Biochemist: A methionine sits in a loop beside the helices of the binding site on our target, a lysozyme inhibitor LprI-like N-terminal domain-containing protein from Sphingomonadales.

The target sequence, possibly a single domain, is: MILATLLALAAAAQYPEIDCDNAMAQFELNACAYKEYERADAAMNAQWKVTAAHMKEIDADFDRSQDNRPGYFDTLLAAQRAWLTYRDQHCASEGYTMRGGSAEPMVISGCQTQLTEARTKQLQDLLEEY

The starting design, a 90-residue minibinder, is: SLKFISDFQALLKRLAAAVKAGEITPAQGLAQIADFIEKRKGQISDKFAKQFRGLVQSAVDAGDNDEDVFRTAVAQLRFFLASRRRKETQ

How do they meet?

Structural biologist: Every structure and outcome here is computed, with no experiment behind it. Binder helix 3 lies against the target loop from C20 to A25, which includes that methionine, M24. Binder helix 4 crosses the target's helices, meeting hydrophobic L29 and M106 and acidic E36 and E117. Each mutant is made from, and compared with, the best design so far, the incumbent.

Biochemist: What does D64P do to the binder?

Structural biologist: D64 lies in a loop and has no lasting contact with the target. Computed binding stays about level. Proline makes no contact either, and the loop apparently tolerates its restricted backbone. The starting design remains the incumbent.

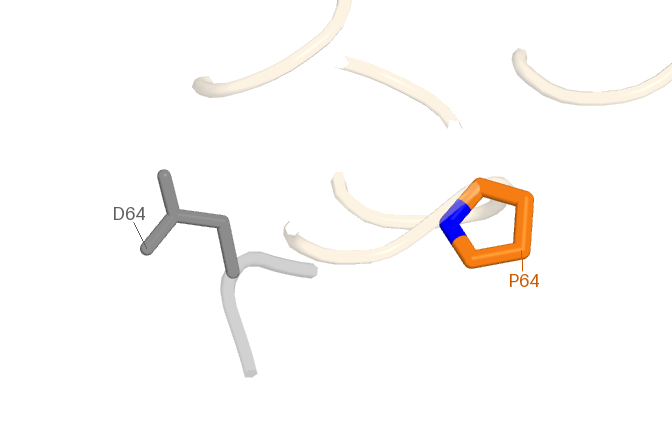
D64P, with the old binder overlaid on the new pose, the old side chain gray and the new one orange; target residues, blue in close-ups, are too distant to appear. Dashes in these pictures mark polar contacts in a single prediction; some don't hold up in repeat predictions, and the text doesn't count them.

Biochemist: And K47Q, in helix 3?

Structural biologist: K47 rests against the target's N22. Predicted binding hardly moves, so the replacement is not kept. Glutamine hydrogen-bonds to N22, and binder L55 meets target L29, but these contacts seem worth about as much as the old arrangement.

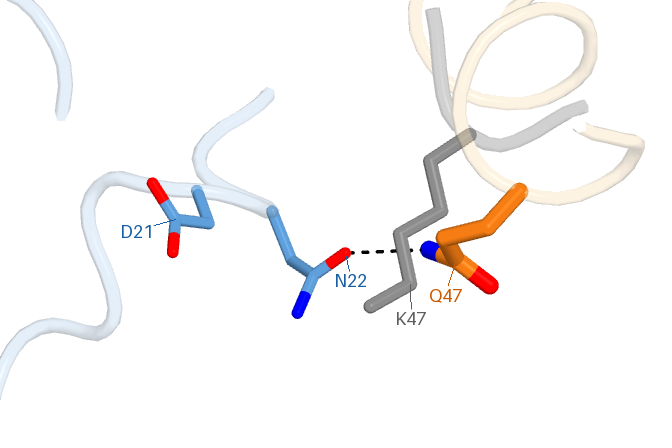
K47Q beside target D21 and N22.

Biochemist: What about S83N, in helix 4?

Structural biologist: The serine hydrogen-bonds to target E36. With asparagine, computed binding goes down. N83 finds no steady partner, and binder F79 loses target C32 and E36. New contacts form elsewhere, from binder L55, S58 and A75 to target L29, M24 and M98 respectively. The larger side chain may shift the helix into a poorer fit.

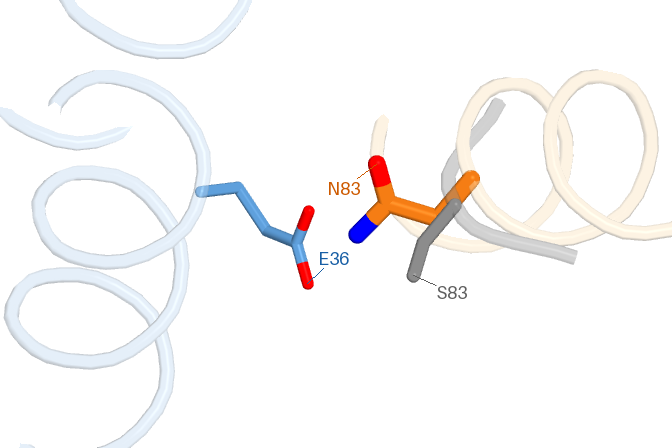
S83N with target E36.

Biochemist: How does Q51R fare?

Structural biologist: Q51, in helix 3, hydrogen-bonds to the backbone of target A23 and leans on M24. The mutant is predicted to bind about as well as the incumbent. Arginine still lies against M24 and bonds to that residue's backbone instead, so one long polar side chain can apparently stand in for another.

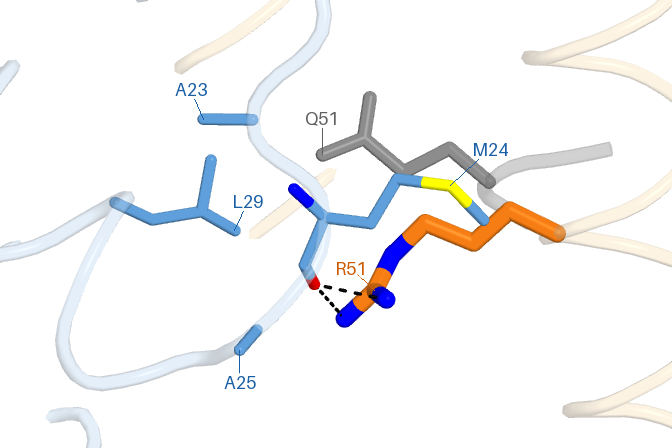
Q51R among target A23, M24, A25 and L29.

Biochemist: What happens with A75G?

Structural biologist: A75, in helix 4, only grazes target M98, M106 and V107. The replacement is predicted to diminish binding sharply, and the binder can no longer be placed reliably. Such light contacts hardly explain that. Glycine may loosen the helix, or the missing methyl may leave a gap over this hydrophobic patch.

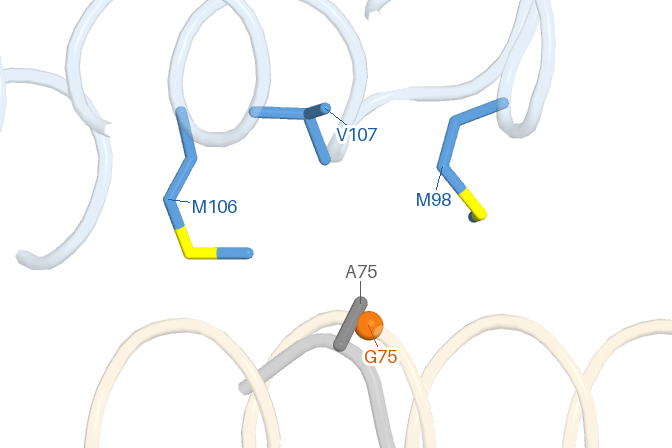
A75G with target M98, M106 and V107.

Biochemist: Suppose we combine Q28E/K47S/K50R.

Structural biologist: Q28 in helix 2 and K50 in helix 3 have no steady target partner, while K47 touches target N22. Computed binding is essentially unchanged. S47 brushes N22, R50 brushes target M24, and E28 stays out of contact, suggesting that these positions tolerate some variety.

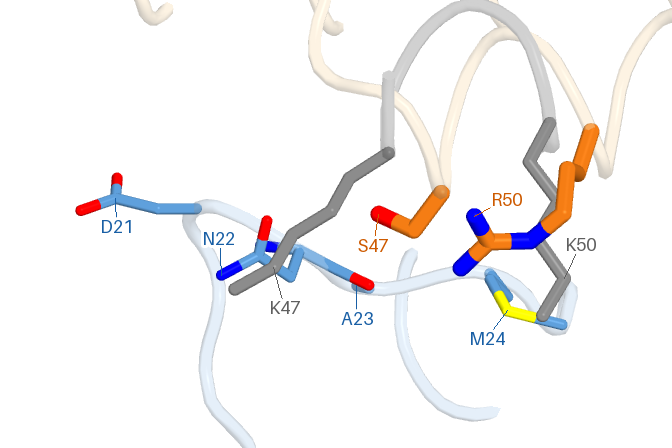
K47S/K50R near target D21, N22, A23 and M24, with the old binder overlaid on the new pose.

Biochemist: And S58Q, further along helix 3?

Structural biologist: S58 has no stable contact with the target. Glutamine is predicted to boost binding, and this mutant becomes the incumbent. Q58 lies against target M24 and hydrogen-bonds to its backbone. The longer reach may help, though simply removing serine, a modest helix former with little packing surface, could also matter.

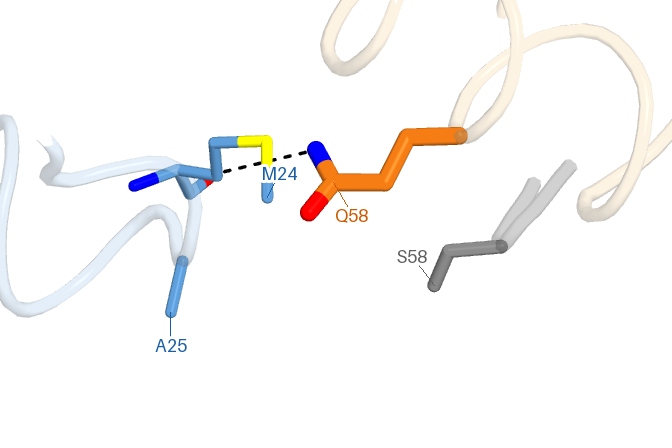
S58Q beside target M24 and A25.

Biochemist: What comes of L55Y/Q76L/K87R?

Structural biologist: In the incumbent, L55 of helix 3 touches target M24. On helix 4, Q76 hydrogen-bonds to target Q26 and lies against L29 and M106, while K87 forms a salt bridge with target D21. Computed binding goes down steeply, leaving no trustworthy pose. Leucine cannot make the bond to Q26, and tyrosine might crowd the loop, but no single replacement can be blamed.

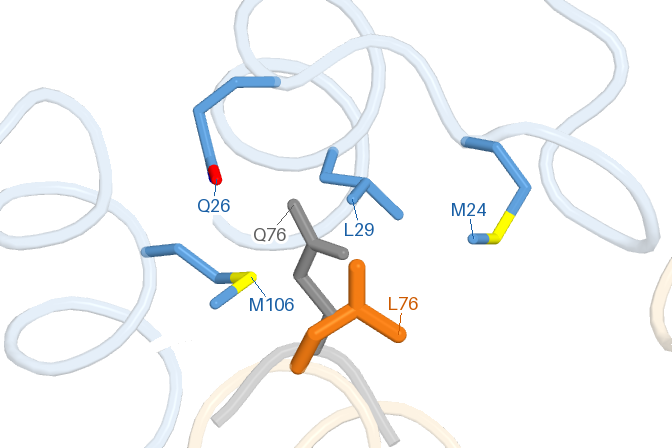
Q76L among target M24, Q26, L29 and M106.

Biochemist: How about Q51W/R71L/F79Y?

Structural biologist: Q51 touches target N22 and bonds to the A23 backbone. On helix 4, R71 bonds to the backbone of target T97, and F79 nestles against target C32, A33, E36 and M106. Together the replacements are predicted to diminish binding.

W51 now rests on target M24, L71 on M98, and Y79 on A33, M106 and G110. Binder A75 also meets M98, but the target loop loses several ties: K47 leaves D21, L55 leaves M24, and Q58 drops its backbone bond. The bulkier aromatics may displace helix 3, though their effects cannot be separated.

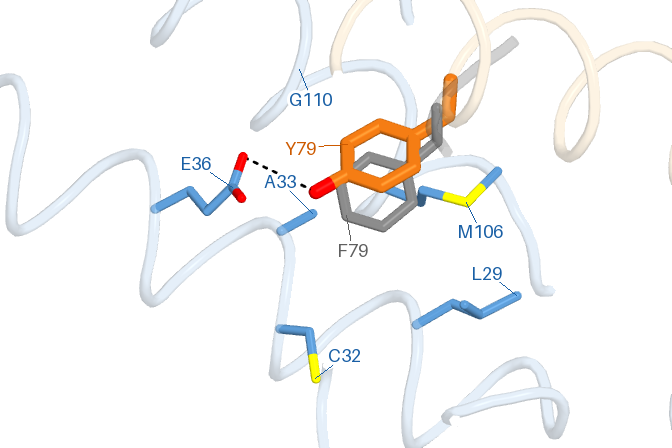
F79Y with target L29, C32, A33, E36, M106 and G110.

Biochemist: What does F80V do?

Structural biologist: F80, in helix 4, presses against target L29. Computed binding goes up substantially, so the new incumbent carries S58Q/F80V. Valine only skims L29, while binder F79 now reaches it and binder Q51 gains a hydrogen bond to the backbone of target C20. Probably the large ring keeps its neighbours from settling, and the smaller side chain makes room.

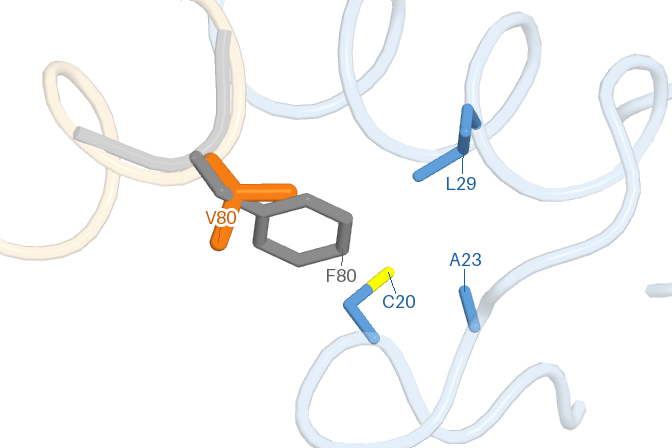
F80V near target C20, A23 and L29.

Biochemist: How does K47Q behave in this background?

Structural biologist: Here K47 lies against target D21 and N22. There is no appreciable change in predicted binding, and lysine stays. Glutamine touches D21 and hydrogen-bonds to its backbone and to N22, perhaps gaining little over the bonds those groups could make with water.

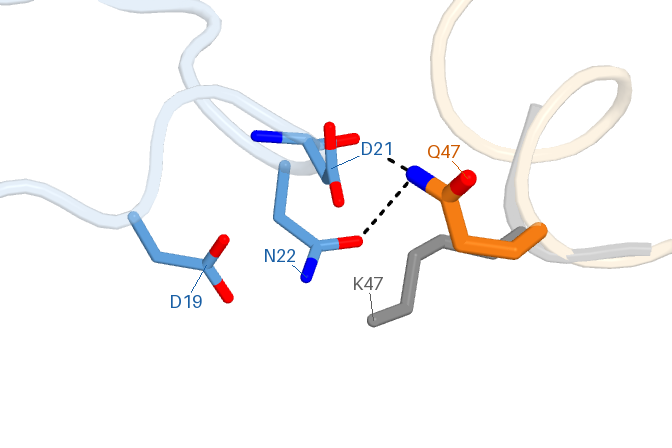
K47Q with target D19, D21 and N22.

Biochemist: And R71V?

Structural biologist: R71 donates a hydrogen bond to the backbone of target T97. Computed binding holds steady. Valine gives up that bond and leans on target M98, so either the trade is even or this position contributes little.

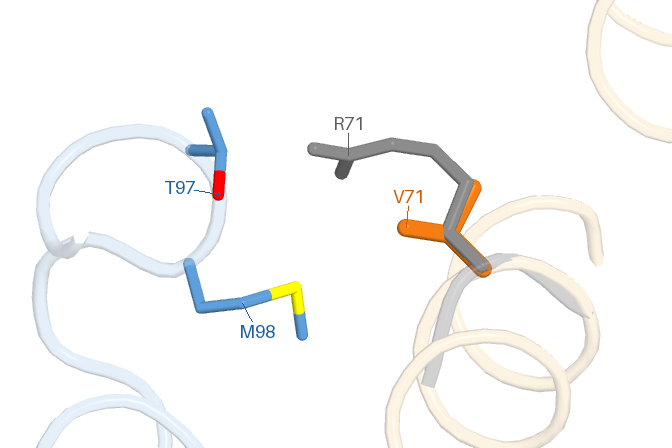
R71V beside target T97 and M98.

Biochemist: What about R86Y, near the end of helix 4?

Structural biologist: R86 forms salt bridges with target E36 and E117 and lies along T113 and E117. Tyrosine is predicted to diminish binding. It keeps only the packing against E117, and the likely cost is the loss of a positive charge between the carboxylates.

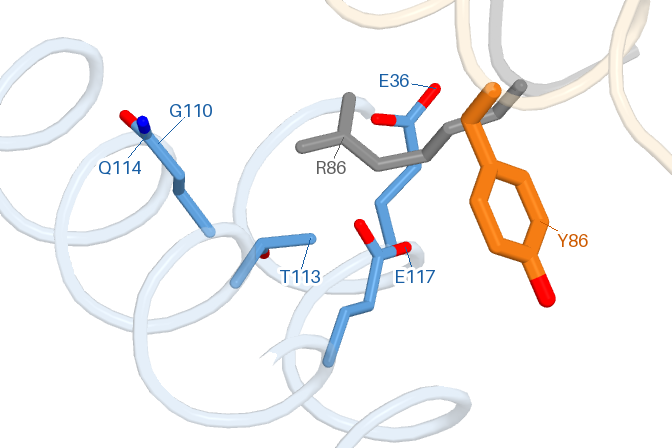
R86Y among target E36, G110, T113, Q114 and E117.

Biochemist: Where does Q51G/F79D/R86A land?

Structural biologist: Q51 bonds to the target backbone at C20 and A23 and touches N22. F79 covers target L29, C32, A33, E36 and M106, and R86 pairs with the glutamates. Computed binding goes far down, and no dependable pose emerges. Aspartate would put a negative charge on a largely hydrophobic surface near E36, while glycine and alanine remove polar links. Any of these could contribute.

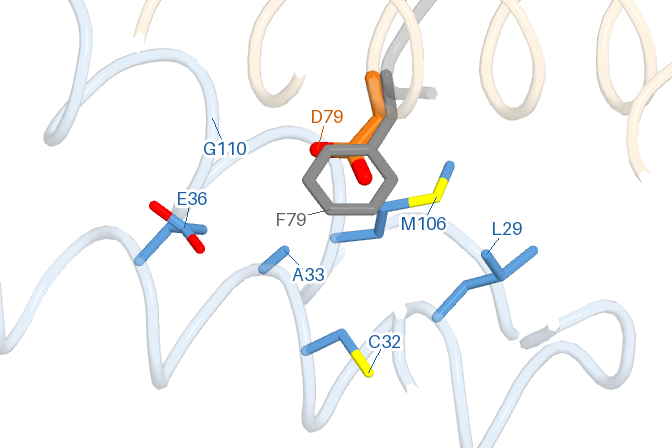
F79D with target L29, C32, A33, E36, M106 and G110.

Biochemist: And Q76S/S83K/K87N?

Structural biologist: Q76 engages target Q26, L29 and M106, S83 bonds to E36, and K87 pairs with D21. This mutant is predicted to diminish binding greatly. S76 keeps the Q26 bond without the packing, and N87 has no steady partner. K83 touches target C20 and forms salt bridges with D21 and E36.

Binder L55 gains target L29, but K47 leaves D21, Q51 loses its bond to C20, and Q58 its bond to M24. The new salt bridges apparently cannot make up for lost packing and a looser hold on the loop.

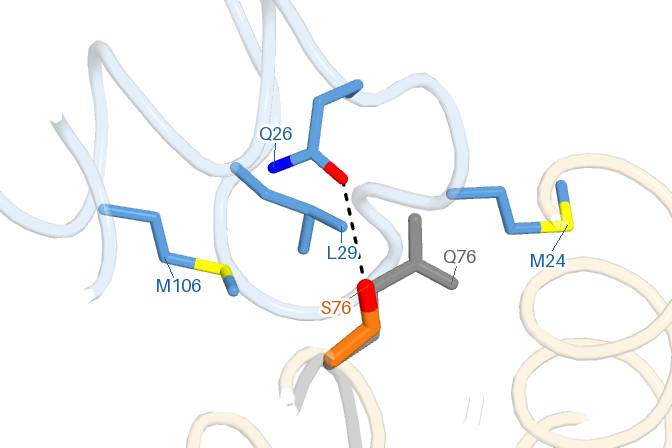
Q76S among target M24, Q26, L29 and M106.

Biochemist: What happens with Q58V?

Structural biologist: Q58 rests on target M24 and bonds to its backbone. Predicted binding is much the same, and glutamine stays. Valine makes no lasting target contact, so the M24 contacts alone do not explain the earlier gain. Both residues might suit the binder's local packing better than serine, although the backgrounds differ.

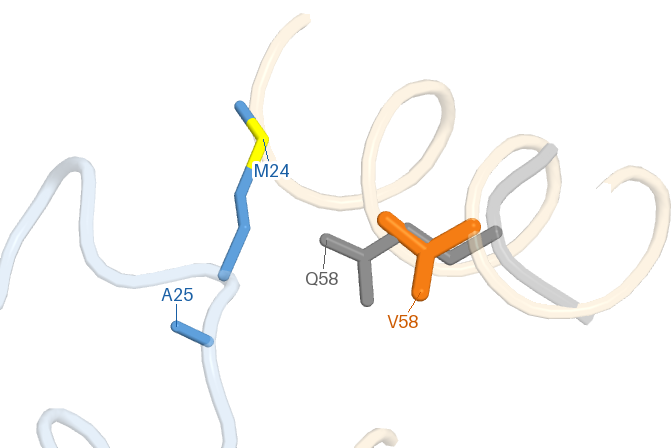
Q58V beside target M24 and A25.

Biochemist: How does R84Q compare?

Structural biologist: In the incumbent, R84 of helix 4 forms a salt bridge with target D21 and bonds to its backbone. Computed binding barely shifts. Glutamine only grazes D21, so the arginine seems dispensable, perhaps because binder K87 can pair with the same aspartate.

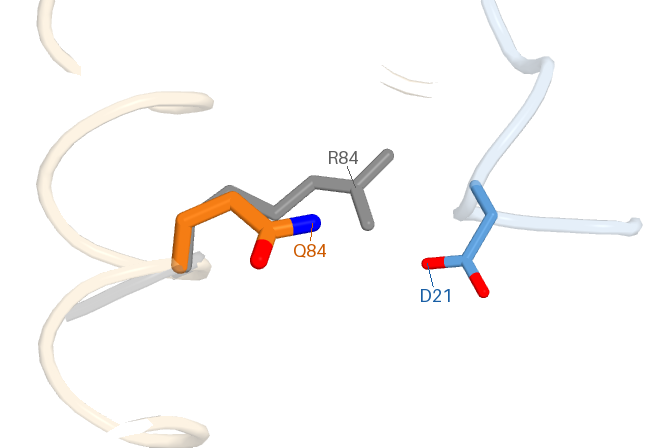
R84Q with target D21.

Biochemist: What about K47Q/F52L/D64P?

Structural biologist: K47 touches target D21 and N22, while neither F52 in helix 3 nor D64 has a steady target contact. Computed binding goes up, and the whole set is kept. Q47 again touches D21 and bonds to its backbone and to N22, whereas L52 and P64 stay off the target.

The contacts do not explain the gain, since K47Q and D64P were each neutral alone. F52L might adjust the binder's own packing, but it is never tested separately, and the replacements may act together.

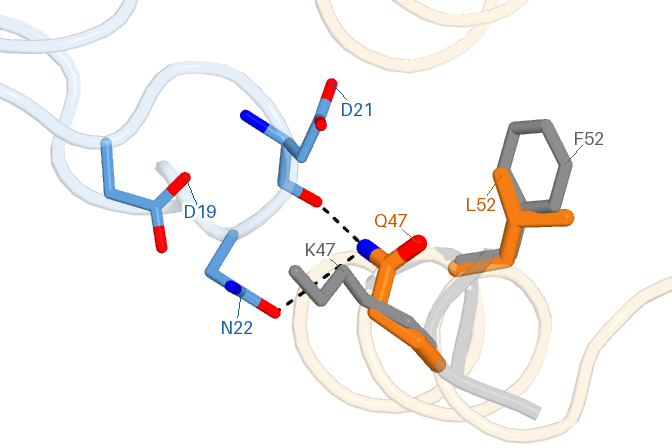
K47Q/F52L with target D19, D21 and N22.

Biochemist: Which design ranks highest overall?

Structural biologist: That mutant, which carries K47Q/F52L/S58Q/D64P/F80V and is predicted to bind far better than the start.

Its sequence is: SLKFISDFQALLKRLAAAVKAGEITPAQGLAQIADFIEKRKGQISDQFAKQLRGLVQQAVDAGPNDEDVFRTAVAQLRFVLASRRRKETQ

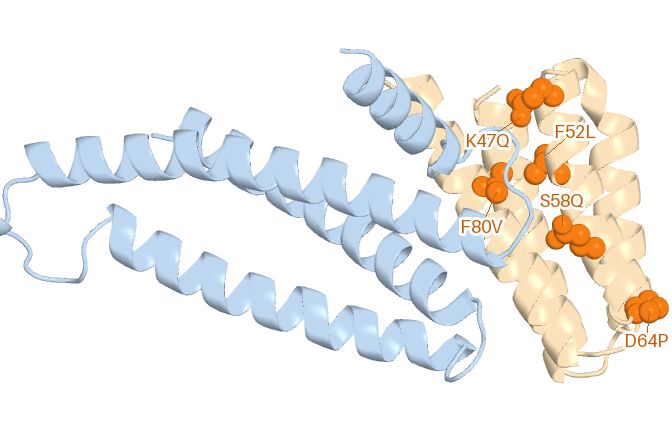
The whole final complex, with the target pale blue, the binder pale orange and the side chains that differ from the start as orange spheres.

Biochemist: So what does this target want from a binder?

Structural biologist: The predictions favor a closely fitting helix 4, with alanine at 75, a compact valine at 80, a small hydrogen-bonding serine at 83 facing target E36, and arginine at 86 between target E36 and E117. F79 covers the hydrophobic surface around target L29 and M106, Q76 bonds to target Q26, and K87 pairs with target D21, although the evidence for these positions comes only from combined replacements.

On helix 3, the favored design offers glutamines at 47, 51 and 58 to the backbone of the target loop, with L55 against target M24. Those glutamine positions each accept alternatives, as do 64, 71 and 84.

The predictions argue against glycine at 75, phenylalanine at 80, asparagine at 83 and tyrosine at 86, and less directly against an acid at 79. They appear to reward a snug fit of helix 4 more consistently than an added hydrogen bond or salt bridge.